The chemical problem at this site is how to cover a cluster of aromatic and aliphatic side chains that lies among acidic ones. Burying the rings pays only if the neighbouring carboxylates keep their water or find another partner. The target here was a bacterial calcineurin-like phosphoesterase domain-containing protein, and the binder was a helical miniprotein of 76 residues. All structures and outcomes described here were model predictions rather than experimental measurements.

Target sequence: MKILAIADEESKSLWEFYDRSKLEDVELIISCGDLDPHYLSFLTTLSSVPVLYVHGNHDGKYDRVPPDGCICIEDQIYVHNGIRILGLGGSMRYNAGKHQYTEWQMKQRVAKLRFQIFRKRGFDILVTHAPAYQLNDGRDLTHQGFQVFRNLIEKYKPKYFLHGHVHLSYGGNHKRYDKYQNTHIINAFEKCMFEFEAENPKDSLSGF

Starting binder: QRLSAREIKIIIRQIDFISYRLEKENKGKIKSVEEFKKELKRKVRRYTESVPDEDLDALVDAYVAKEMRKRRRRRQ

Structure prediction before any mutation:
Amino acid sequence: MKILAIADEESKSLWEFYDRSKLEDVELIISCGDLDPHYLSFLTTLSSVPVLYVHGNHDGKYDRVPPDGCICIEDQIYVHNGIRILGLGGSMRYNAGKHQYTEWQMKQRVAKLRFQIFRKRGFDILVTHAPAYQLNDGRDLTHQGFQVFRNLIEKYKPKYFLHGHVHLSYGGNHKRYDKYQNTHIINAFEKCMFEFEAENPKDSLSGF
Amino acid sequence: QRLSAREIKIIIRQIDFISYRLEKENKGKIKSVEEFKKELKRKVRRYTESVPDEDLDALVDAYVAKEMRKRRRRRQ
Repeated sequence: MKILAIADEESKSLWEFYDRSKLEDVELIISCGDLDPHYLSFLTTLSSVPVLYVHGNHDGKYDRVPPDGCICIEDQIYVHNGIRILGLGGSMRYNAGKHQYTEWQMKQRVAKLRFQIFRKRGFDILVTHAPAYQLNDGRDLTHQGFQVFRNLIEKYKPKYFLHGHVHLSYGGNHKRYDKYQNTHIINAFEKCMFEFEAENPKDSLSGF
Repeated sequence: QRLSAREIKIIIRQIDFISYRLEKENKGKIKSVEEFKKELKRKVRRYTESVPDEDLDALVDAYVAKEMRKRRRRRQ
């Protein structure tokens, strides 16, 4: 399954310099947040694939102007073609703004999901806005990752962890690709295409 | 040759995003509503090649008229 992950900055290659080959064989689009809701709705016009999203810390206007035609996956395990996708948006709290959480508040969100995670027998992809603690995160409070996301990765061992929030730039020290234990980590800044392959199709998508 | 409701909805989403980007990146190059409409149509055309020019013009005109009414109401 070819997946397009996006976050933080609208890609001109997907709107201004678009051609039809750029979304060829894409089966799912996942937004890790901090993108204009009109951009997400626009992407639904380029292909018939689902557009899933979580919120970034700058997405307060989504409450009034949700991205039309897109699917919010906050606080749920969304299943697409047998792939289990857990959504947990927001960043570490640095002011009174929306979609910001203390570590404790994020732990409470995760605790409320324990029965859903149990019923689904885990998840295959973790989708967040903020990174996980010390897994390609920033040193400053705004870009510090959540410890509870690291704990989720260690306990449930999803195949992929997708996040944004940490902007990739020329000369920056942050990576687009990383790996922690057996989990592939992707910083979805702007856009990133990757292939999700089930380890054994006959043994189901439930048991990594 | 009539556009379906679904086709109109798709085109409106395309117009809406391109309009947003065009305003954000304008840098003073577009000085009139009519020039804005022309540039908006030009940029949206690549996603609407099968749409007759008359229909696209009508959709762009209606969109811009609606947005101008919204902005006037916010200032009052």

On the target, W15, Y18, H38, Y39, F42 and L46 supplied the rings and nonpolar surface, with S41, T44 and T45 alongside and E10, E16, D36 and D68 providing negative charge. The binder faced them with its first two helices. Each variant was built on the working design, the best found up to that point, and compared with it.

## Variant 1: I18→Y

The swap I18→Y, in the binder's first helix, was expected to weaken the complex. The isoleucine had rested against target W15, whereas the tyrosine variant could not be docked with confidence. The larger ring may have been hard to fit beside the indole, though without a reliable structure that remains a guess. I18 stayed.

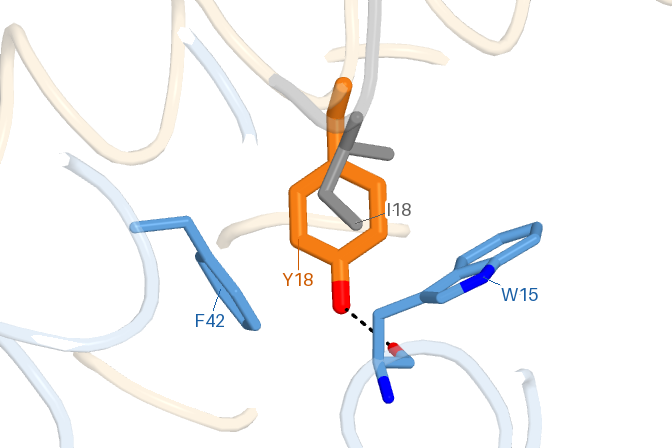
I18→Y beside target W15 and F42, with the old side chain in gray, the new one in orange and target residues in blue. The close-ups each come from a single predicted structure, whose polar contacts are dashed; the text goes by what most predictions agree on, which may be fewer bonds.

## Variant 2: Y47→I

With Y47→I, in the second helix, predicted engagement with the target faded. The tyrosine had lain against target Y18, F42 and L46 and hydrogen-bonded to the backbone of W15. Isoleucine reached only F42, and elsewhere binder R13 lost touch with target S41, as did binder I18 with target W15. A short, branched side chain apparently could not span this patch, so the swap was dropped.

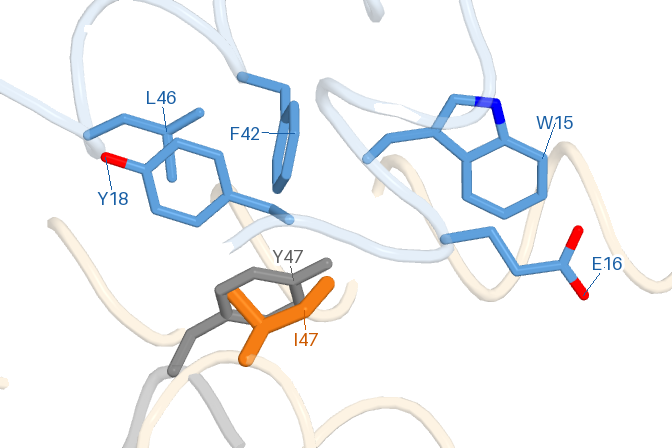
Y47→I with target W15, Y18, F42 and L46.

## Variant 3: Y47→E

Y47→E came out as strongly affinity-reducing in the prediction. No dependable binding mode emerged to replace the tyrosine's packing and hydrogen bond. Glutamate would put a carboxylate against target F42 and L46, probably shedding water with nothing to compensate. The working design was unchanged.

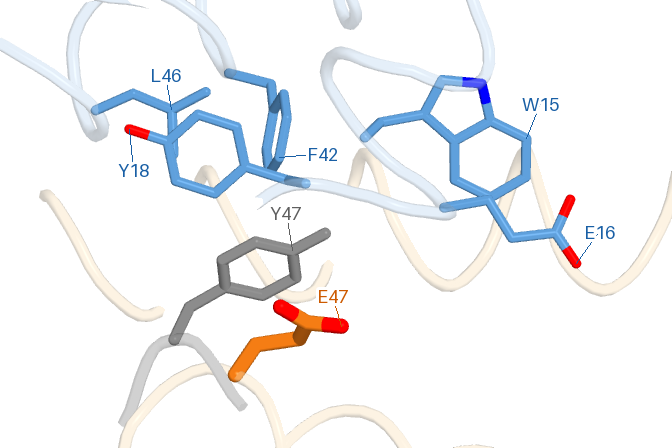
Y47→E laid onto the earlier design's pose, with target W15, Y18, F42 and L46.

## Variant 4: Y47→R

Y47→R was expected to weaken the complex severely, and the binder's placement was again uncertain. Arginine has length and a flat end group, but it is flexible and charged. Since both signs of charge fared badly, the patch formed by target Y18, F42 and L46 seemed to call for a largely nonpolar partner. The swap was discarded.

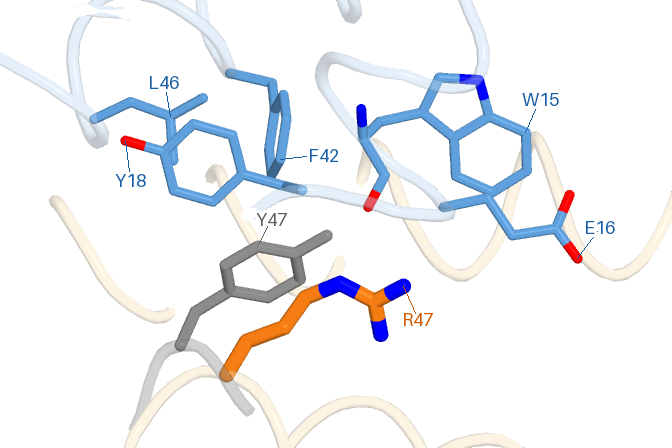
Y47→R laid onto the earlier design's pose, with target W15, Y18, F42 and L46.

## Variant 5: F17→I

For F17→I, in the binder's first helix, modelled engagement fell sharply. The phenylalanine had sat among target W15, H38, Y39 and F42, and the variant gave no trustworthy pose. Isoleucine is hydrophobic too, which suggested that this aromatic cluster also needed the reach and flat face of a ring. Binder F17 remained.

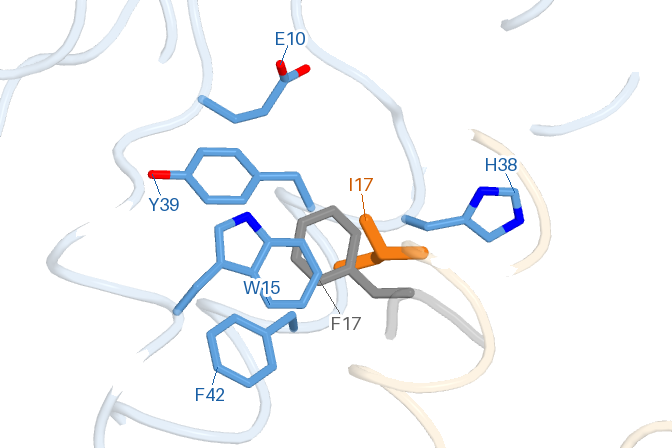
Binder F17→I among target W15, H38, Y39 and F42.

## Variant 6: Y47→F

Y47→F was predicted to enhance affinity. Phenylalanine gave up the hydrogen bond to the backbone of target W15 but packed against that residue instead, while holding on to Y18, F42 and L46. Binder I18 no longer touched W15, at no evident cost. The ring therefore looked like the valuable part of the tyrosine, and the hydroxyl may not have repaid the cost of its burial. This became the working design.

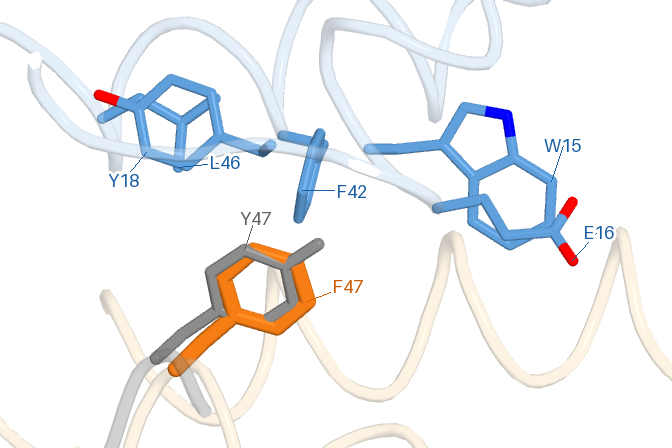
Y47→F with target W15, Y18, F42 and L46.

## Variant 7: R42→A

R42→A, in the binder's second helix, was expected to leave the complex essentially unchanged. Neither arginine nor alanine made a persistent contact with the target, which fits the indifferent result. The swap was not adopted at this point.

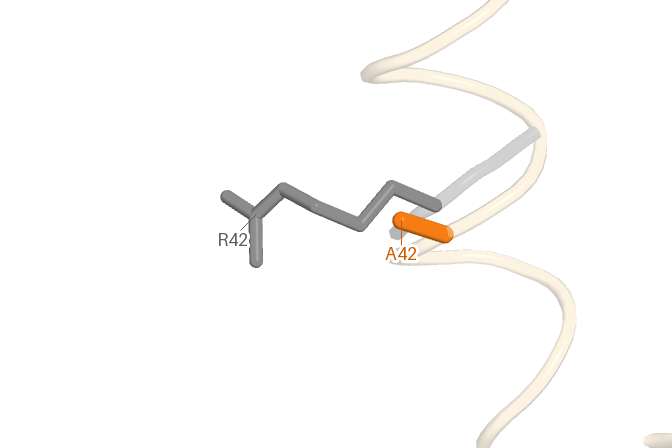
Binder R42→A, with no target residue near enough to be drawn.

## Variant 8: F17→H

With binder F17→H, predicted engagement dropped steeply. The phenylalanine's contacts in the aromatic cluster gave way to a complex that could not be modelled reliably. Histidine is flat but smaller and more polar. Taken with the isoleucine result, this implied that the site needed ring shape and nonpolar bulk together. Phenylalanine was retained.

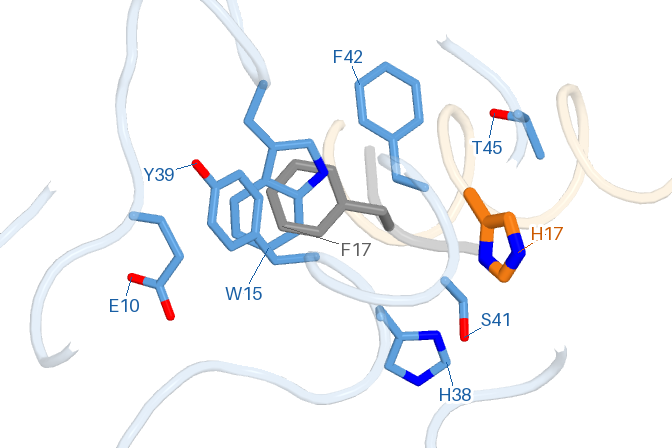
Binder F17→H among target W15, H38, Y39 and F42.

## Variant 9: R46→D

The prediction for R46→D, in the binder's second helix, was a large loss of affinity. The arginine had hydrogen-bonded to the backbone of target E16 and Y18 and leaned on the target's own F17. Aspartate made no lasting contact, and a restored touch between binder I18 and target W15 did not make up for it. Aspartate is short, cannot donate hydrogen bonds to backbone carbonyls and would bring negative charge near target E16, all plausible contributors. Binder R46 stayed.

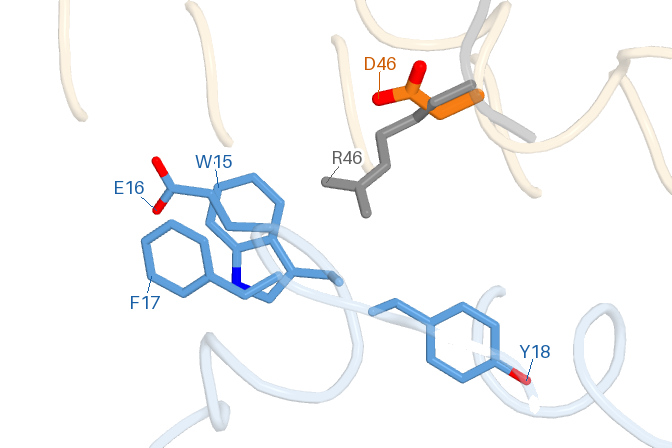
Binder R46→D with target W15, E16, F17 and Y18.

## Variant 10: R21→K + R42→A

R21→K + R42→A was expected to strengthen the complex. In the first helix, lysine preserved the arginine's salt bridge to target E10 and its contact with W15, and also packed against E10. Binder A42 stayed clear of the target, while binder Y20 lost its hydrogen bond to target D36. Because R42→A alone had been neutral in the same background, the lysine was the likelier source of the gain, perhaps because its slimmer tip fitted better beside E10. Both swaps entered the working design.

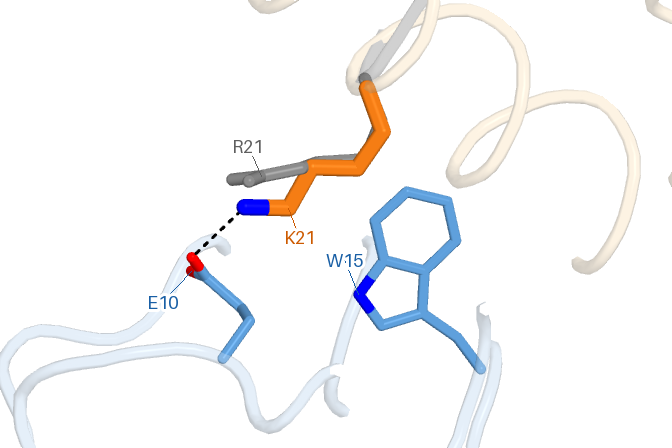
R21→K with target E10 and W15.

## Variant 11: Y20→R

Modelled engagement faded markedly with Y20→R, in the first helix. The tyrosine had been resting on target D36, and an arginine might in principle have formed a salt bridge there, yet no convincing pose appeared. The contacts do not explain so large a loss, although a rigid ring may cover this spot better than a flexible chain. Y20 was kept.

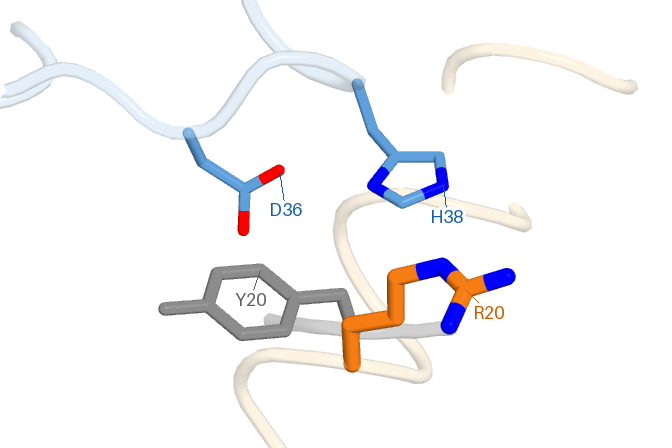
Y20→R with target D36 and H38.

## Variant 12: R13→T + F17→L

The first-helix pair R13→T + F17→L was computed to be strongly affinity-reducing. Binder R13 had run along target S41 and T45, hydrogen-bonded to T44 and formed a salt bridge with D68. Binder F17 had filled the aromatic cluster and by now also touched target E10. With threonine and leucine, the binder had no well-defined placement. One swap removed a long cation and the other a ring, so the loss could not be assigned to either alone. Neither was kept.

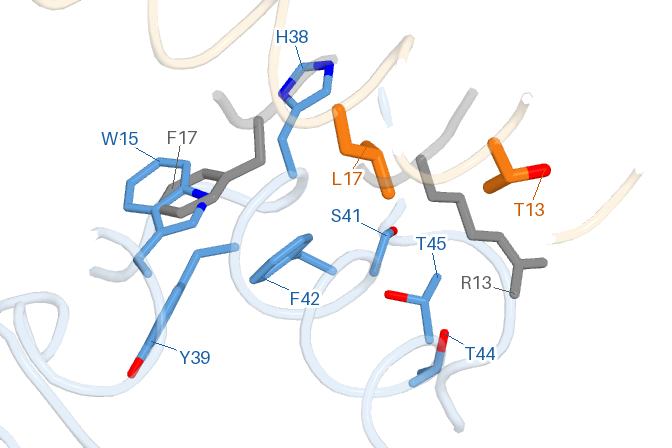
Binder R13→T + F17→L with target W15, H38, Y39, F42, T44 and T45.

## Variant 13: R13→Y + F47→Y

R13→Y + F47→Y was expected to weaken the complex greatly. Binder Y13 still lay along target S41, T45 and D68, but it traded the salt bridge to D68 for a hydrogen bond and lost the bond to T44. Binder Y47 kept the ring contacts and recovered its bond to the backbone of target W15. Binder D16 also gained a hydrogen bond to target H38, and binder K43 a salt bridge to target E16.

Those extra polar contacts did not rescue the variant. Losing the charge pair with D68 may have been costly, but the variant also undid an earlier improvement at position 47, so the two effects could not be separated. Both swaps were dropped.

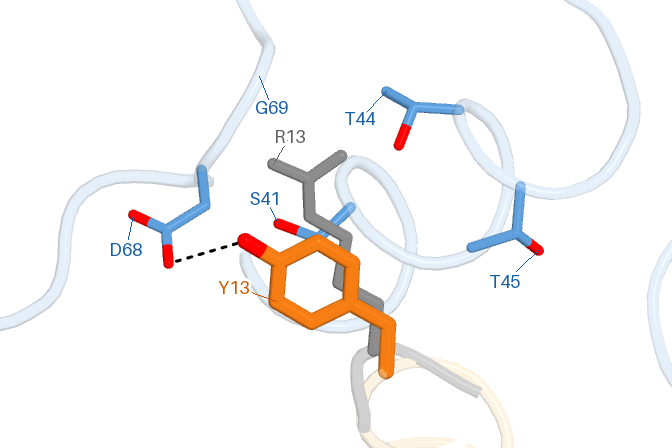
R13→Y with target S41, T44, T45 and D68.

## Variant 14: R71→K

With R71→K, in the third helix, predicted engagement held about steady. The swap preserved the charge at a position where neither side chain consistently reached the target. The working design kept its arginine.

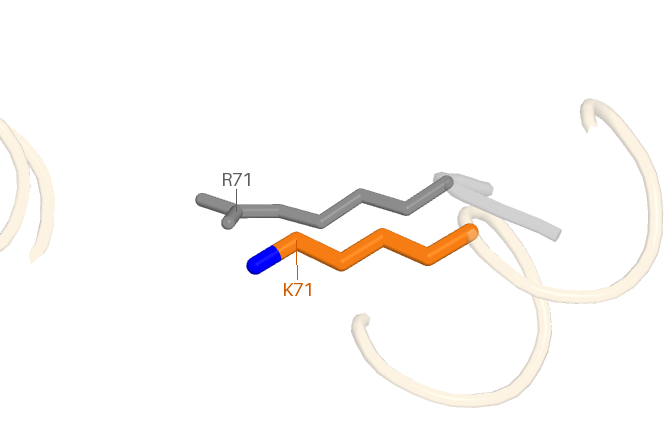
R71→K, with no target residue within drawing range.

## Variant 15: E7→Q

E7→Q, early in the first helix, was roughly affinity-neutral in the prediction. Glutamate and glutamine both lacked a stable target contact, so removing this negative charge appeared to do little despite the acidic site. It was not carried forward.

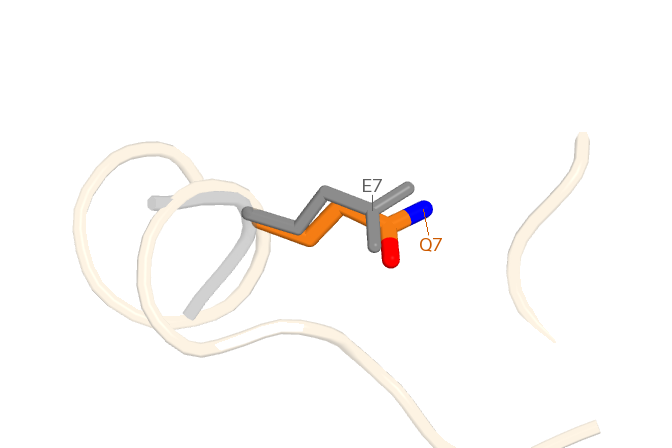
E7→Q, with no target residue close enough to show.

## Variant 16: Q14→D + E49→M

Q14→D + E49→M was expected to weaken the complex substantially. In the first helix, Q14 had packed against target F42 and T45 and hydrogen-bonded to T45, whereas E49, in a binder loop, had no regular partner on the target. The variant could not be positioned with any certainty. A shorter, charged residue beside F42 is the more natural suspect, but neither swap was tested alone. Both were set aside.

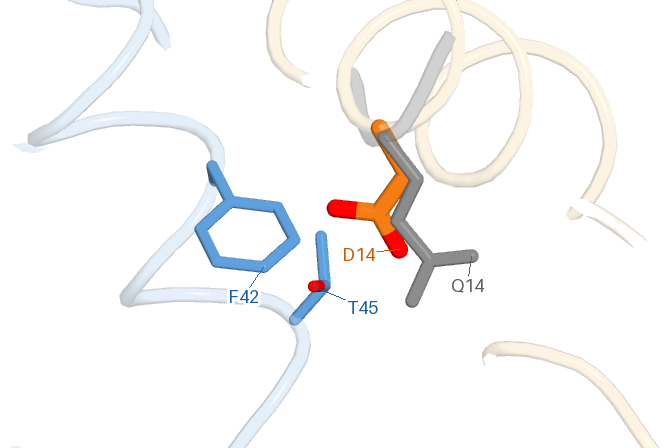
Q14→D laid onto the earlier design's pose, with target F42 and T45.

## Variant 17: D16→T

With D16→T, in the first helix, predicted engagement intensified. Aspartate and threonine both packed against target H38, so the contacts alone do not account for the gain. The aspartate was not hydrogen-bonded to H38 in the working design, and a neutral side chain may have been cheaper to bury, particularly with target D36 in the vicinity. The swap was kept.

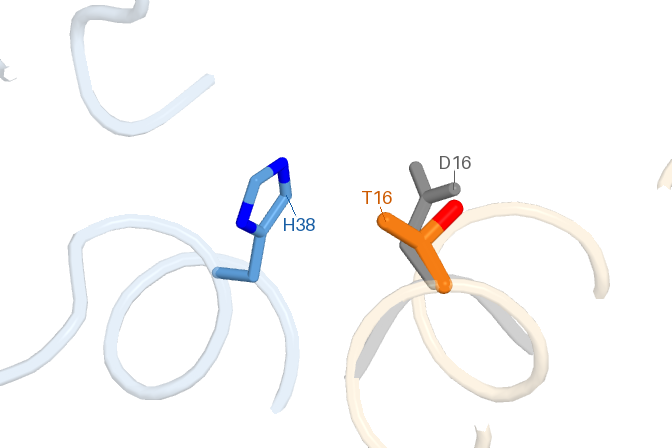
D16→T with target H38.

## What the target wants

The best design overall combined D16→T + R21→K + R42→A + Y47→F. Its interface was modelled with confidence, and it was predicted to bind far better than the starting design.

Final binder: QRLSAREIKIIIRQITFISYKLEKENKGKIKSVEEFKKELKAKVRRFTESVPDEDLDALVDAYVAKEMRKRRRRRQ

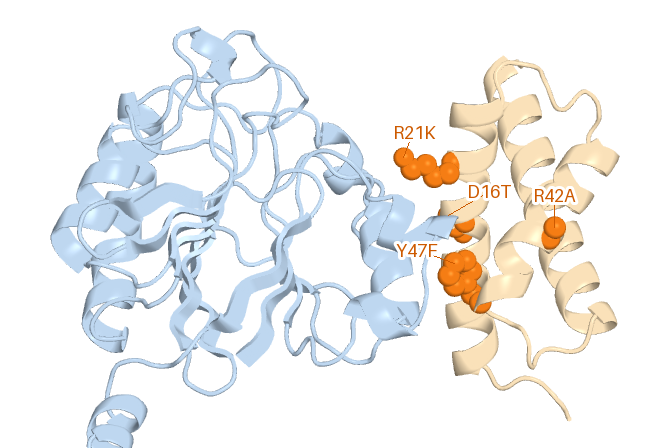
The final complex, with the target in pale blue, the binder in pale orange and the side chains that differ from the start as orange spheres.

The predictions favor an interface built around two binder phenylalanines: F17 among target W15, H38, Y39 and F42, and F47 against target W15, Y18, F42 and L46. They argue against isoleucine at either position, histidine at 17 and a charge of either sign at 47, where even the tyrosine hydroxyl was better omitted.

Around that core, they favor long cations with specific partners: binder K21 for target E10, and binder R46 for the backbone of target E16 and Y18. They also favor a small neutral residue at binder position 16 against target H38, and tyrosine at 20 against target D36. Binder R13, paired with target D68, and binder Q14, bonded to target T45, look worth preserving, though each was changed only alongside another swap.

Other choices to avoid, on these predictions, are tyrosine at binder position 18, arginine at 20 and aspartate at 46. The swaps tried at binder positions 7, 42 and 71, off the interface, mattered little on their own. Two close approaches between like charges remained untested, binder E25 near target E16 and binder R74 near target R64.